# Fitting a helical minibinder to a phosphatase surface

How can a helix grip a surface made mostly of loops? This site mixed tryptophan rings, which favor nonpolar company, with charged side chains and backbone groups, which need polar partners when water is displaced. The target was a phosphotyrosine protein phosphatase I domain-containing protein from Eubacteriales, and the binder had 73 residues. Every structure and binding effect here was computed, and however plausible, none was measured.

Target sequence: MRIVFVCTGNTCRSPMAEGLARGILGADIQVESAGLAAWEGEPAAAQAVQVLKEKGIDLTSHQARLARREILASADWIIPMTGAHEVQLKGAFPEFAAKIKRLGRWAGDGKDQDIPDPWGGSVERYRRCAEDMEALLHKVKASLEGRH

Starting binder: SEEEANAILFRMIRILRERVRRSGHPNADQFLRELDRIDRALRRARRSPDPEERRAIRRRVLMRLIRPSDGLQ

Structure prediction before any mutation:
């Protein structure tokens, strides 16, 4: 199974989601990320690197990627961080609409909750963002294990 | 028009740069570097002969310009 997380810049939310998911969902699930407005090659934000380092996850080699058709085509699931990202993905890539699902819906908690953008904020905002995504990813893990 | 859309975006960049400079925000350098990258991307896009590419870059620029900017209110 291949999953692609999508946010705006691919420097804050989606790299943190990628790092967290790689640890939580296990080695059988291939995890990547991209941005709808990414500057190609941009490193993860220093605050994102710091917060994930506190969790034992290394983001220092991350390079931002634009959410190109070829990256999205290879995914089994495309996971936008917000409803606005979801709308933009479905508009640009209507052929992928069936595999686009926000993280909260993928977690099965019944909410259309957006993951707020921490960009421009404090390390504490990034930490809360990472914790919120981590909680949702644990729900995804439980759901995947309970399918059987 | 396309020329009007570009003019609006460059005006937004100018206004936001000025707000950042006056703000005293601890992340002002980050915001200014982002605005400089956006300006460069728009200028490069204007030189592209491909209208689809020009539209795509304007959309990406707008997405980045309207991001939440805590403390710049």
């Amino acid at each position: 199974m291949r999953i692609v997380f999508v946010c705006t810049g691919n420097t804050c939310r989606s790299p943190m989601a990628e790092g967290l998911a790689r640890g939580i969902l296990g080695a059988d699930i291939q995890v990547e990320s991209a941005g709808l407005a990414a500057w190609e090659g941009e490193p993860a934000a220093a605050q994102a690197v710091q917060v994930l380092k506190e969790k034992g996850i290394d983001l220092t080699s991350h390079q931002a990627r634009l959410a190109r058709r070829e990256i999205l085509a290879s995914a089994d699931w495309i996971i936008p961080m917000t409803g606005a990202h979801e709308v933009q993905l479905k508009g640009a890539f209507p052929e992928f609409a069936a595999k686009i699902k926000r993280l909260g819906r993928w977690a099965g908690d019944g909410k259309d909750q957006d993951i707020p953008d921490p960009w421009g904020g404090s390390v504490e905002r990034y930490r809360r963002c990472a914790e919120d995504m981590e909680a949702l990813l644990h729900k995804v893990k439980a759901s995947l294990e309970g399918r059987h | 028009s396309e020329e009007e859309a570009n003019a609006i975006l460059f005006r937004m960049i100018r206004i936001l740069r000025e707000r950042v400079r006056r703000s005293g925000h601890p992340n002002a350098d980050q915001f200014l570097r982002e605005l400089d990258r956006i300006d460069r991307a728009l200028r490069r896009a204007r030189r592209s002969p491909d209208p689809e590419e020009r539209r795509a870059i304007r959309r990406r620029v707008l997405m980045r310009l309207i991001r939440p900017s805590d403390g710049l209110q």

Each mutant was compared with the parent sequence, the best design up to that point.

## Glu34Asp and Arg64Leu

With Glu34Asp and Arg64Leu, predicted binding went down, and the mutant had no reliable placement. On binder helix 2, Glu34 had rested against the target's Trp119. On helix 3, Arg64 had hydrogen-bonded to the target's Ala37 backbone and paired with its Glu42. Leucine can do neither, though either edit could have been responsible.

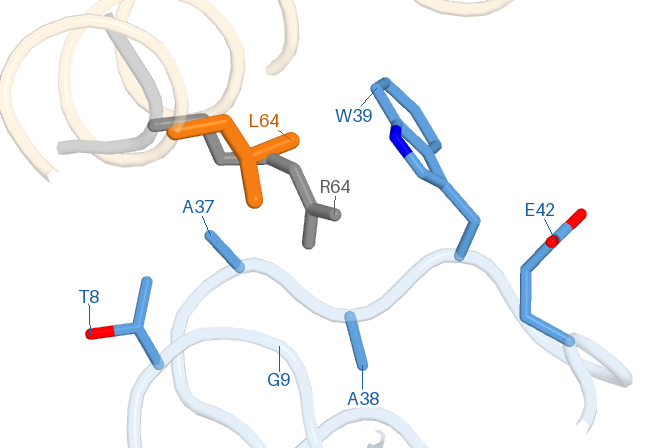
Arg64Leu near target Ala37, Trp39 and Glu42, with the old side chain gray, the new one orange and target residues blue. Only one of the repeated predictions is pictured each time, with dashes for its possible hydrogen bonds; a bond that most other predictions lack is treated as absent in the text.

## Glu34Lys and Arg67His

After Glu34Lys and Arg67His, the binder was predicted to hold on far more loosely, in no dependable orientation. Lysine removed a like-charge pairing with the target's Glu42, but histidine, shorter and mostly neutral, was a doubtful substitute for helix 3's Arg67, which had formed a salt bridge with the target's Asp117.

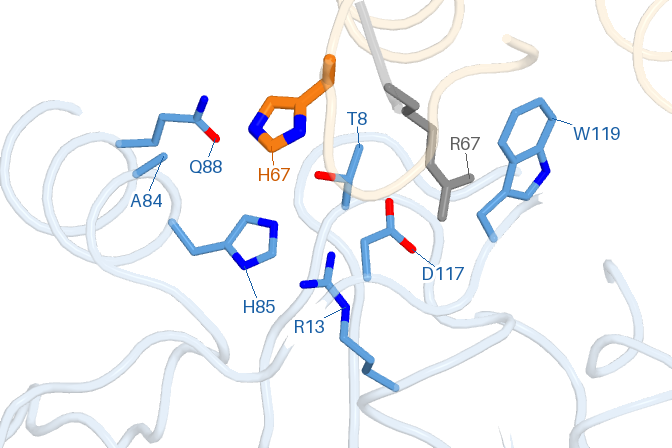
Arg67His near target Arg13, Asp117 and Trp119.

## Arg37Gln and Arg60Glu

The binder was altered by Arg37Gln and Arg60Glu, and its modelled grip loosened greatly, leaving its position uncertain. Arg37, on helix 2, had paired with the target's Glu42; Arg60, on helix 3, had lain against the target's Ala37 and Leu66. Trading two positive charges for a negative one near a glutamate was plausibly costly.

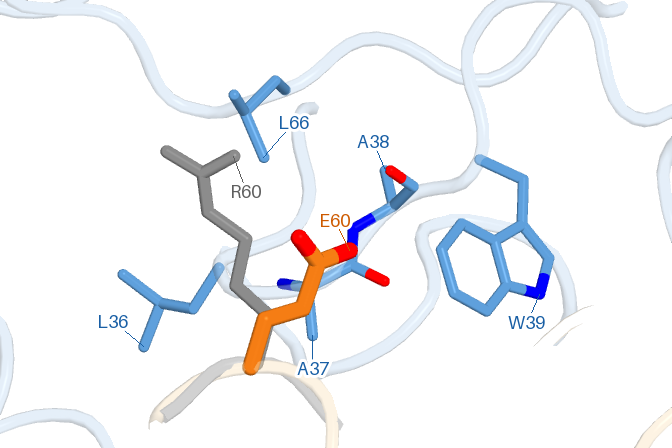
Arg60Glu, overlaid on the parent's pose, near target Ala37 and Leu66.

## Phe31Asp, Glu34Val and Arg60Lys

For Phe31Asp, Glu34Val and Arg60Lys, the predicted interface bound far worse, and no trustworthy arrangement emerged. Phe31, on helix 2, had covered the target's Trp119 and Gly120. Aspartate suits such packing poorly, although the other edits may also have contributed.

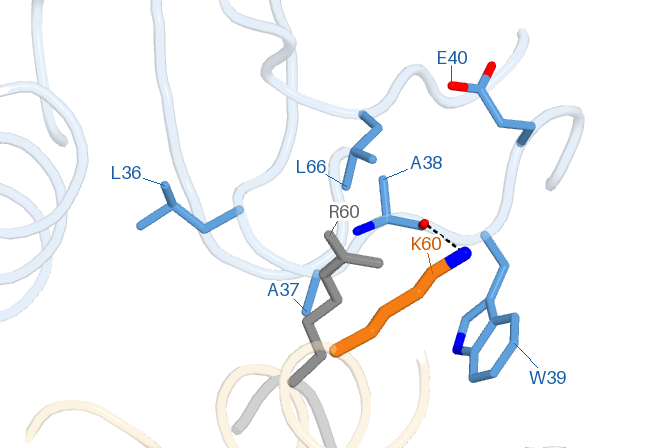
Arg60Lys near target Ala37, Trp39 and Leu66.

## Arg67Gln

With Arg67Gln alone, predicted binding stayed put. Glutamine kept contact with the target's Trp119, replaced the salt bridge to its Asp117 with a hydrogen bond, and removed a like-charge approach to its Arg13. Binder Arg64 lost its salt bridge, so gains and losses perhaps cancelled. The parent sequence was retained.

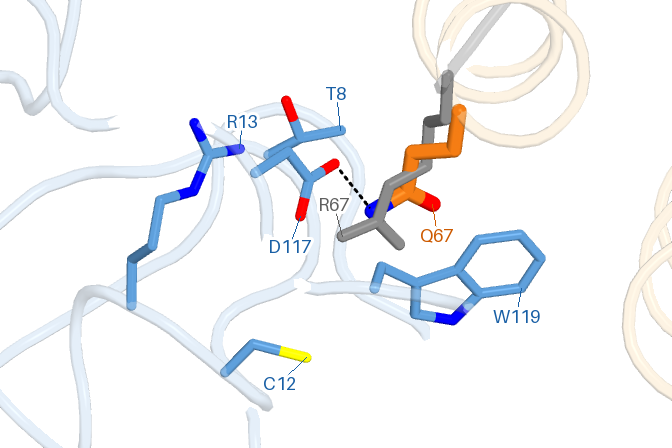
Arg67Gln near target Arg13, Asp117 and Trp119.

## Glu34Ser and Arg67Gln

After Glu34Ser and Arg67Gln, the computed hold was far looser and the docking unresolved. Since Gln67 alone had been neutral, suspicion fell on Ser34. Small, polar and a poor helix former, serine probably offered the target's Trp119 less than glutamate's carbon chain had.

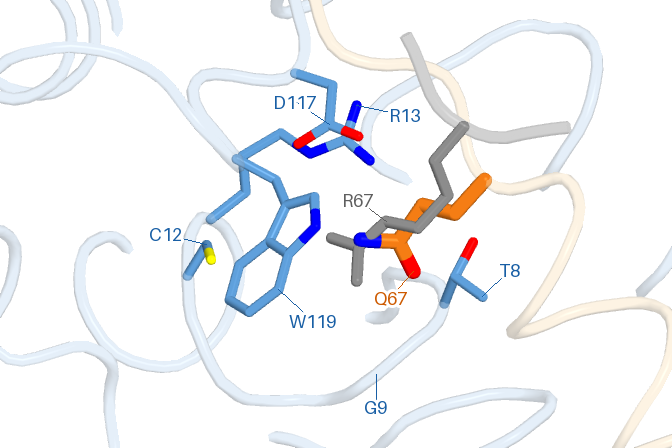
Arg67Gln near target Cys12, Asp117 and Trp119.

## Gly71Ala

Gly71Ala tightened the predicted grip and was carried forward. Near the end of helix 3, glycine had made no lasting contact, whereas alanine grazed the target's Trp119. Binder Pro68 also reached that ring, while binder Asp70 lost its salt bridge to the target's Arg125. The methyl group may have added packing and steadied the helix.

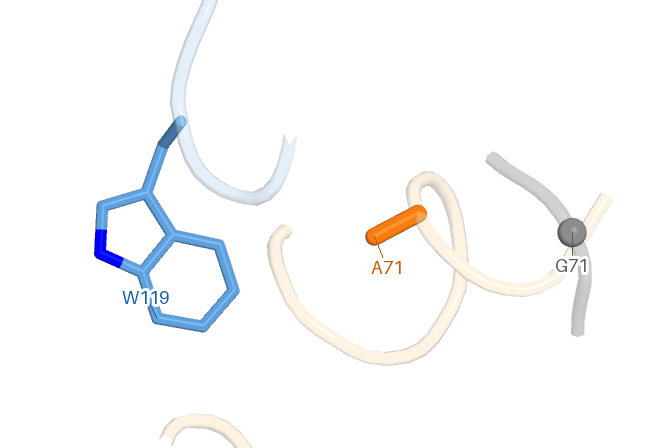
Gly71Ala beside target Trp119, with the old binder overlaid on the new pose.

## Phe31Ser and Arg67Leu

For Phe31Ser and Arg67Leu, the modelled interface bound far worse, with no convincing fit. Serine removed an aromatic partner of the target's Trp119, and leucine could not hydrogen-bond to its Asp117. Either loss might have mattered.

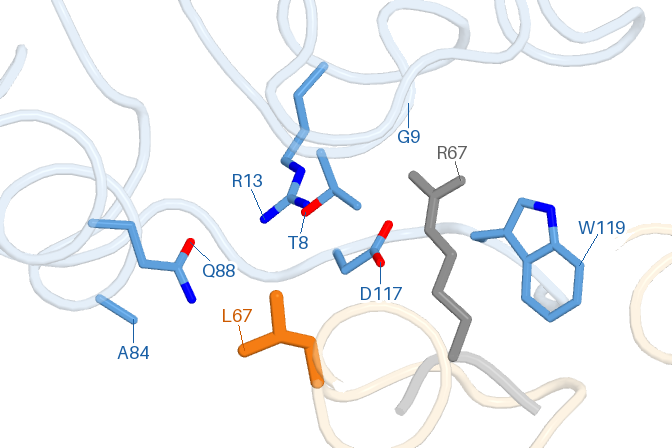
Arg67Leu, overlaid on the parent's pose, near target Asp117 and Trp119.

## Ala5Val, Gln30Glu, Leu65Asn and Arg67Gln

With Ala5Val, Gln30Glu, Leu65Asn and Arg67Gln, predicted binding fell steeply, and the complex became uncertain. On helix 2, Glu30 put a charge where glutamine had met the target's Trp119. Binder Ala5, in helix 1, and Leu65, in helix 3, had made no sustained target contact, so those edits may have disturbed the fold.

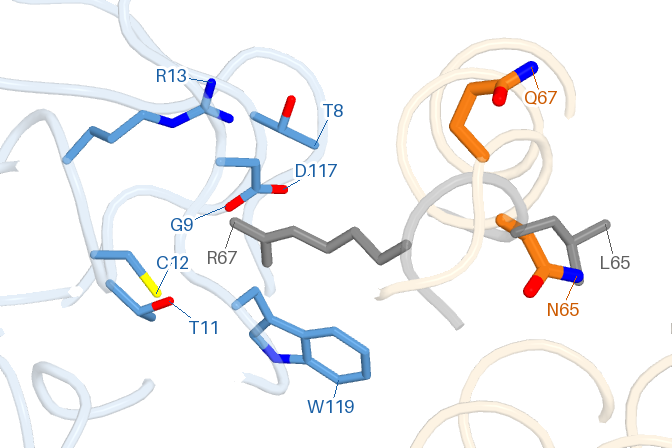
Arg67Gln and Leu65Asn, overlaid on the parent's pose, with target Arg13, Asp117 and Trp119.

## Asn27Gln, Ala41His and Val61Ala

After Asn27Gln, Ala41His and Val61Ala, the binder was predicted to hold on more tightly, and all three were kept. Binder loop residue 27 exchanged a backbone hydrogen bond for packing at the target's Gly120. His41, on helix 2, leaned on the target's Trp39 as alanine had, and Ala61, on helix 3, newly brushed it. Binder Ile57 and Arg60 also reached that ring, suggesting a closer fit, although binder Glu34 lost its hydrogen bond to it.

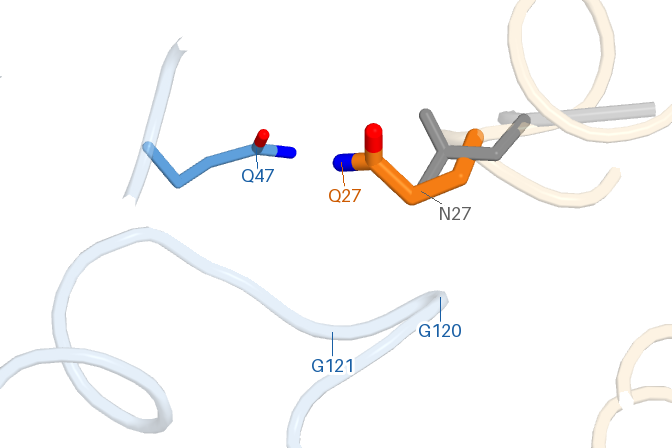
Asn27Gln near target Gln47, Gly120 and Gly121.

## Arg67Gln and Pro68Val

Arg67Gln and Pro68Val tightened the modelled grip, giving a new parent sequence. Both positions still touched the target's Trp119, now joined more fully by binder Ala71. Gln67 added a hydrogen bond to the target's Asp117, and binder Glu34 regained its bond to the target's Trp39. Replacing proline may have relaxed helix 3, but valine was never tested alone.

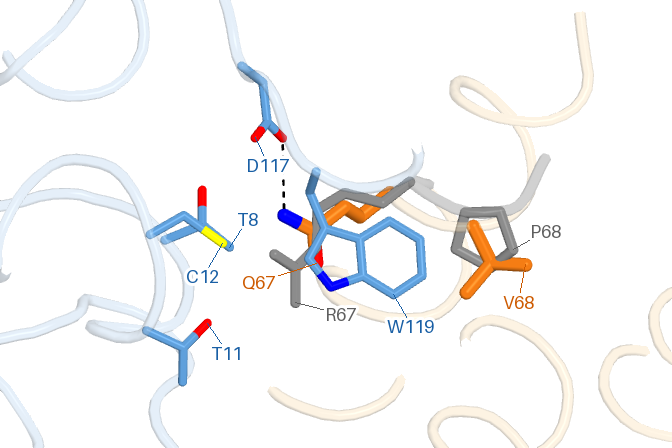
Arg67Gln and Pro68Val near target Asp117 and Trp119.

## Ala56Gly and Ser69Asp

For Ala56Gly and Ser69Asp, the predicted interface bound better, and both edits stayed. Neither helix 3 position touched the target consistently, before or after. Binder Arg59 gained a hydrogen bond to the target's Leu36 backbone, but the contacts did not reveal why.

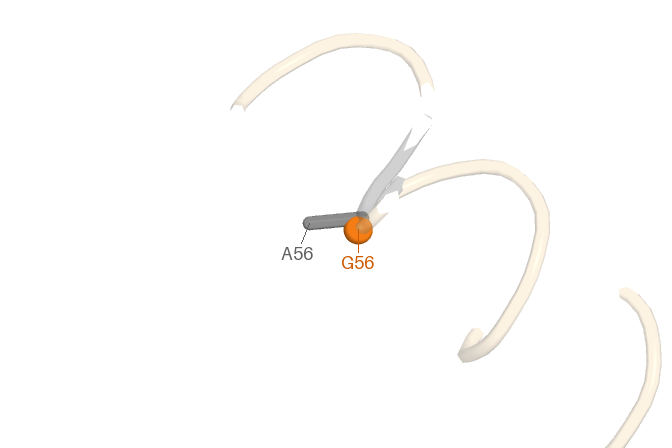
Ala56Gly, with no target residue close enough to draw.

## Ile8Ala, Phe31Ile, Leu32Phe and Glu34Ala

With Ile8Ala, Phe31Ile, Leu32Phe and Glu34Ala, predicted binding went up, and this mutant became the parent sequence. Binder positions 8 and 32 remained outside the interface. Ile31 and Ala34 both kept contact with the target's Trp119, and binder Gln30 gained a hydrogen bond to its Gln47. Alanine gave up the bond to the target's Trp39 but removed a negative charge near its Glu42, possibly a worthwhile trade.

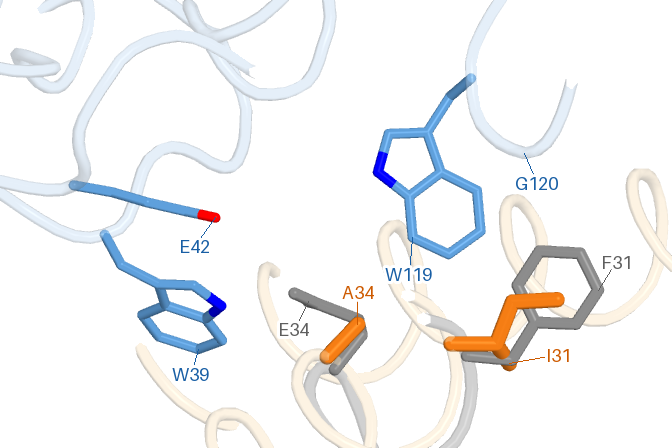
Glu34Ala and Phe31Ile near target Trp39, Glu42, Trp119 and Gly120.

## Ala34Ile

After Ala34Ile, the predicted hold was far looser. Both residues touched the target's Trp119, so the contacts alone did not explain it. Isoleucine branches close to the backbone, which may have crowded the site or strained helix 2; the earlier Val34 shared that shape.

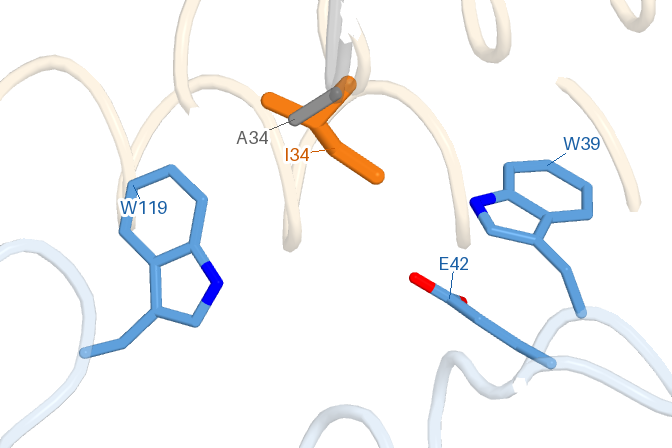
Ala34Ile near target Trp39, Glu42 and Trp119.

## Arg60Lys and Ala71Met

Arg60Lys and Ala71Met greatly loosened the computed grip. Lysine preserved the charge but lost arginine's hydrogen bond to the target's Ala38 backbone and its contact with the target's Leu66. Methionine extended to the target's Gly120, while binder Gln67 came off the target's Trp119. Both lost bonding and crowding were possible causes.

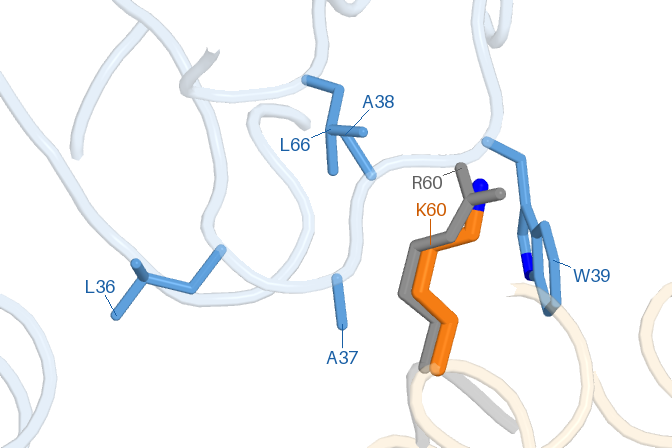
Arg60Lys near target Ala37, Ala38, Trp39 and Leu66.

## His25Ser, Ala34Gly, Ala61Met and Arg64Val

For His25Ser, Ala34Gly, Ala61Met and Arg64Val, the predicted interface bound far worse and could not be placed with confidence. Binder loop residue His25 had only skimmed the target's Gly120. Likelier causes were the methyl removed beside the target's Trp119, the bulk added beside its Trp39, and the loss of binder Arg64's polar bonds.

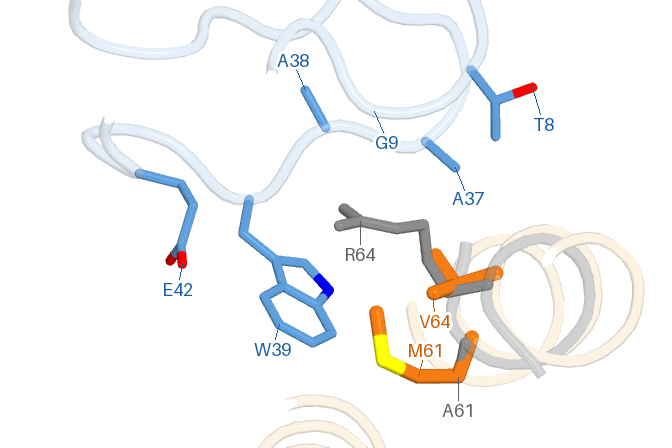
Arg64Val and Ala61Met near target Ala37, Trp39 and Glu42.

## Gln30Val and Ala61Tyr

With Gln30Val and Ala61Tyr, predicted binding dropped sharply. Valine still touched the target's Trp119 but lost the hydrogen bond to its Gln47. Tyrosine contacted and hydrogen-bonded to the target's Trp39, yet binder His41 and Ile57 left that ring, perhaps displaced by the newcomer.

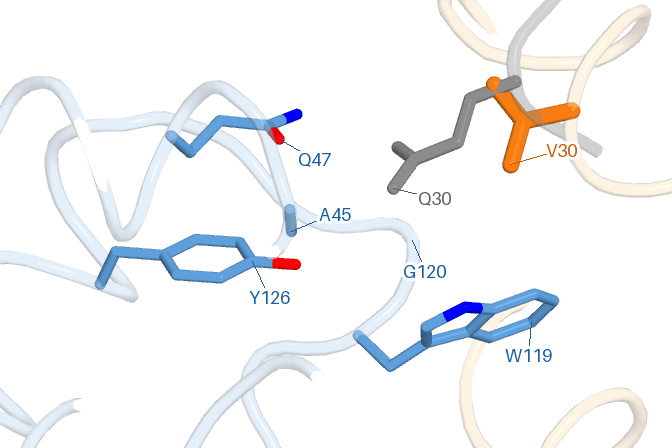
Gln30Val near target Gln47, Trp119 and Gly120.

## What this target wanted

The best design was the mutant that introduced Ile8Ala, Phe31Ile, Leu32Phe and Glu34Ala, with all previously retained edits. It was predicted to bind far better than the start, through a confidently modelled interface.

Final binder: SEEEANAALFRMIRILRERVRRSGHPQADQIFRALDRIDRHLRRARRSPDPEERRGIRRRALMRLIQVDDALQ

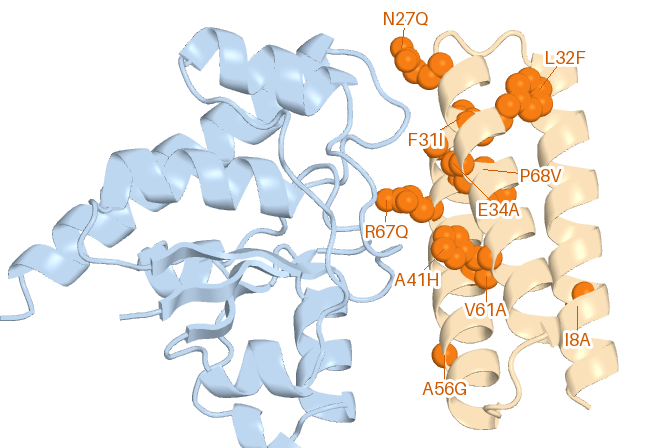
The final complex, with the target pale blue, the binder pale orange and side chains changed from the start as orange spheres.

The predictions favored surrounding both target tryptophans. The target's Trp119 took nonpolar binder residues Ile31 and Val68, with small alanines at 34 and 71. Its Trp39 took binder His41, Ile57 and arginine side chains, with room left by Ala61.

Around that packing, they favored binder arginines at 37 and 64 for the target's Glu42, and at 59, 60 and 64 for its loop backbone. Neutral glutamines at binder positions 27 and 30 met the target's Gln47, and another at 67 met its Asp117.

The clearest thing to avoid was isoleucine at binder position 34. Polar residues at 31, bulk at 61 or 71, and replacement of Gln30 or of the arginines at 37, 60 and 64 also accompanied weaker predicted binding, though always alongside other edits.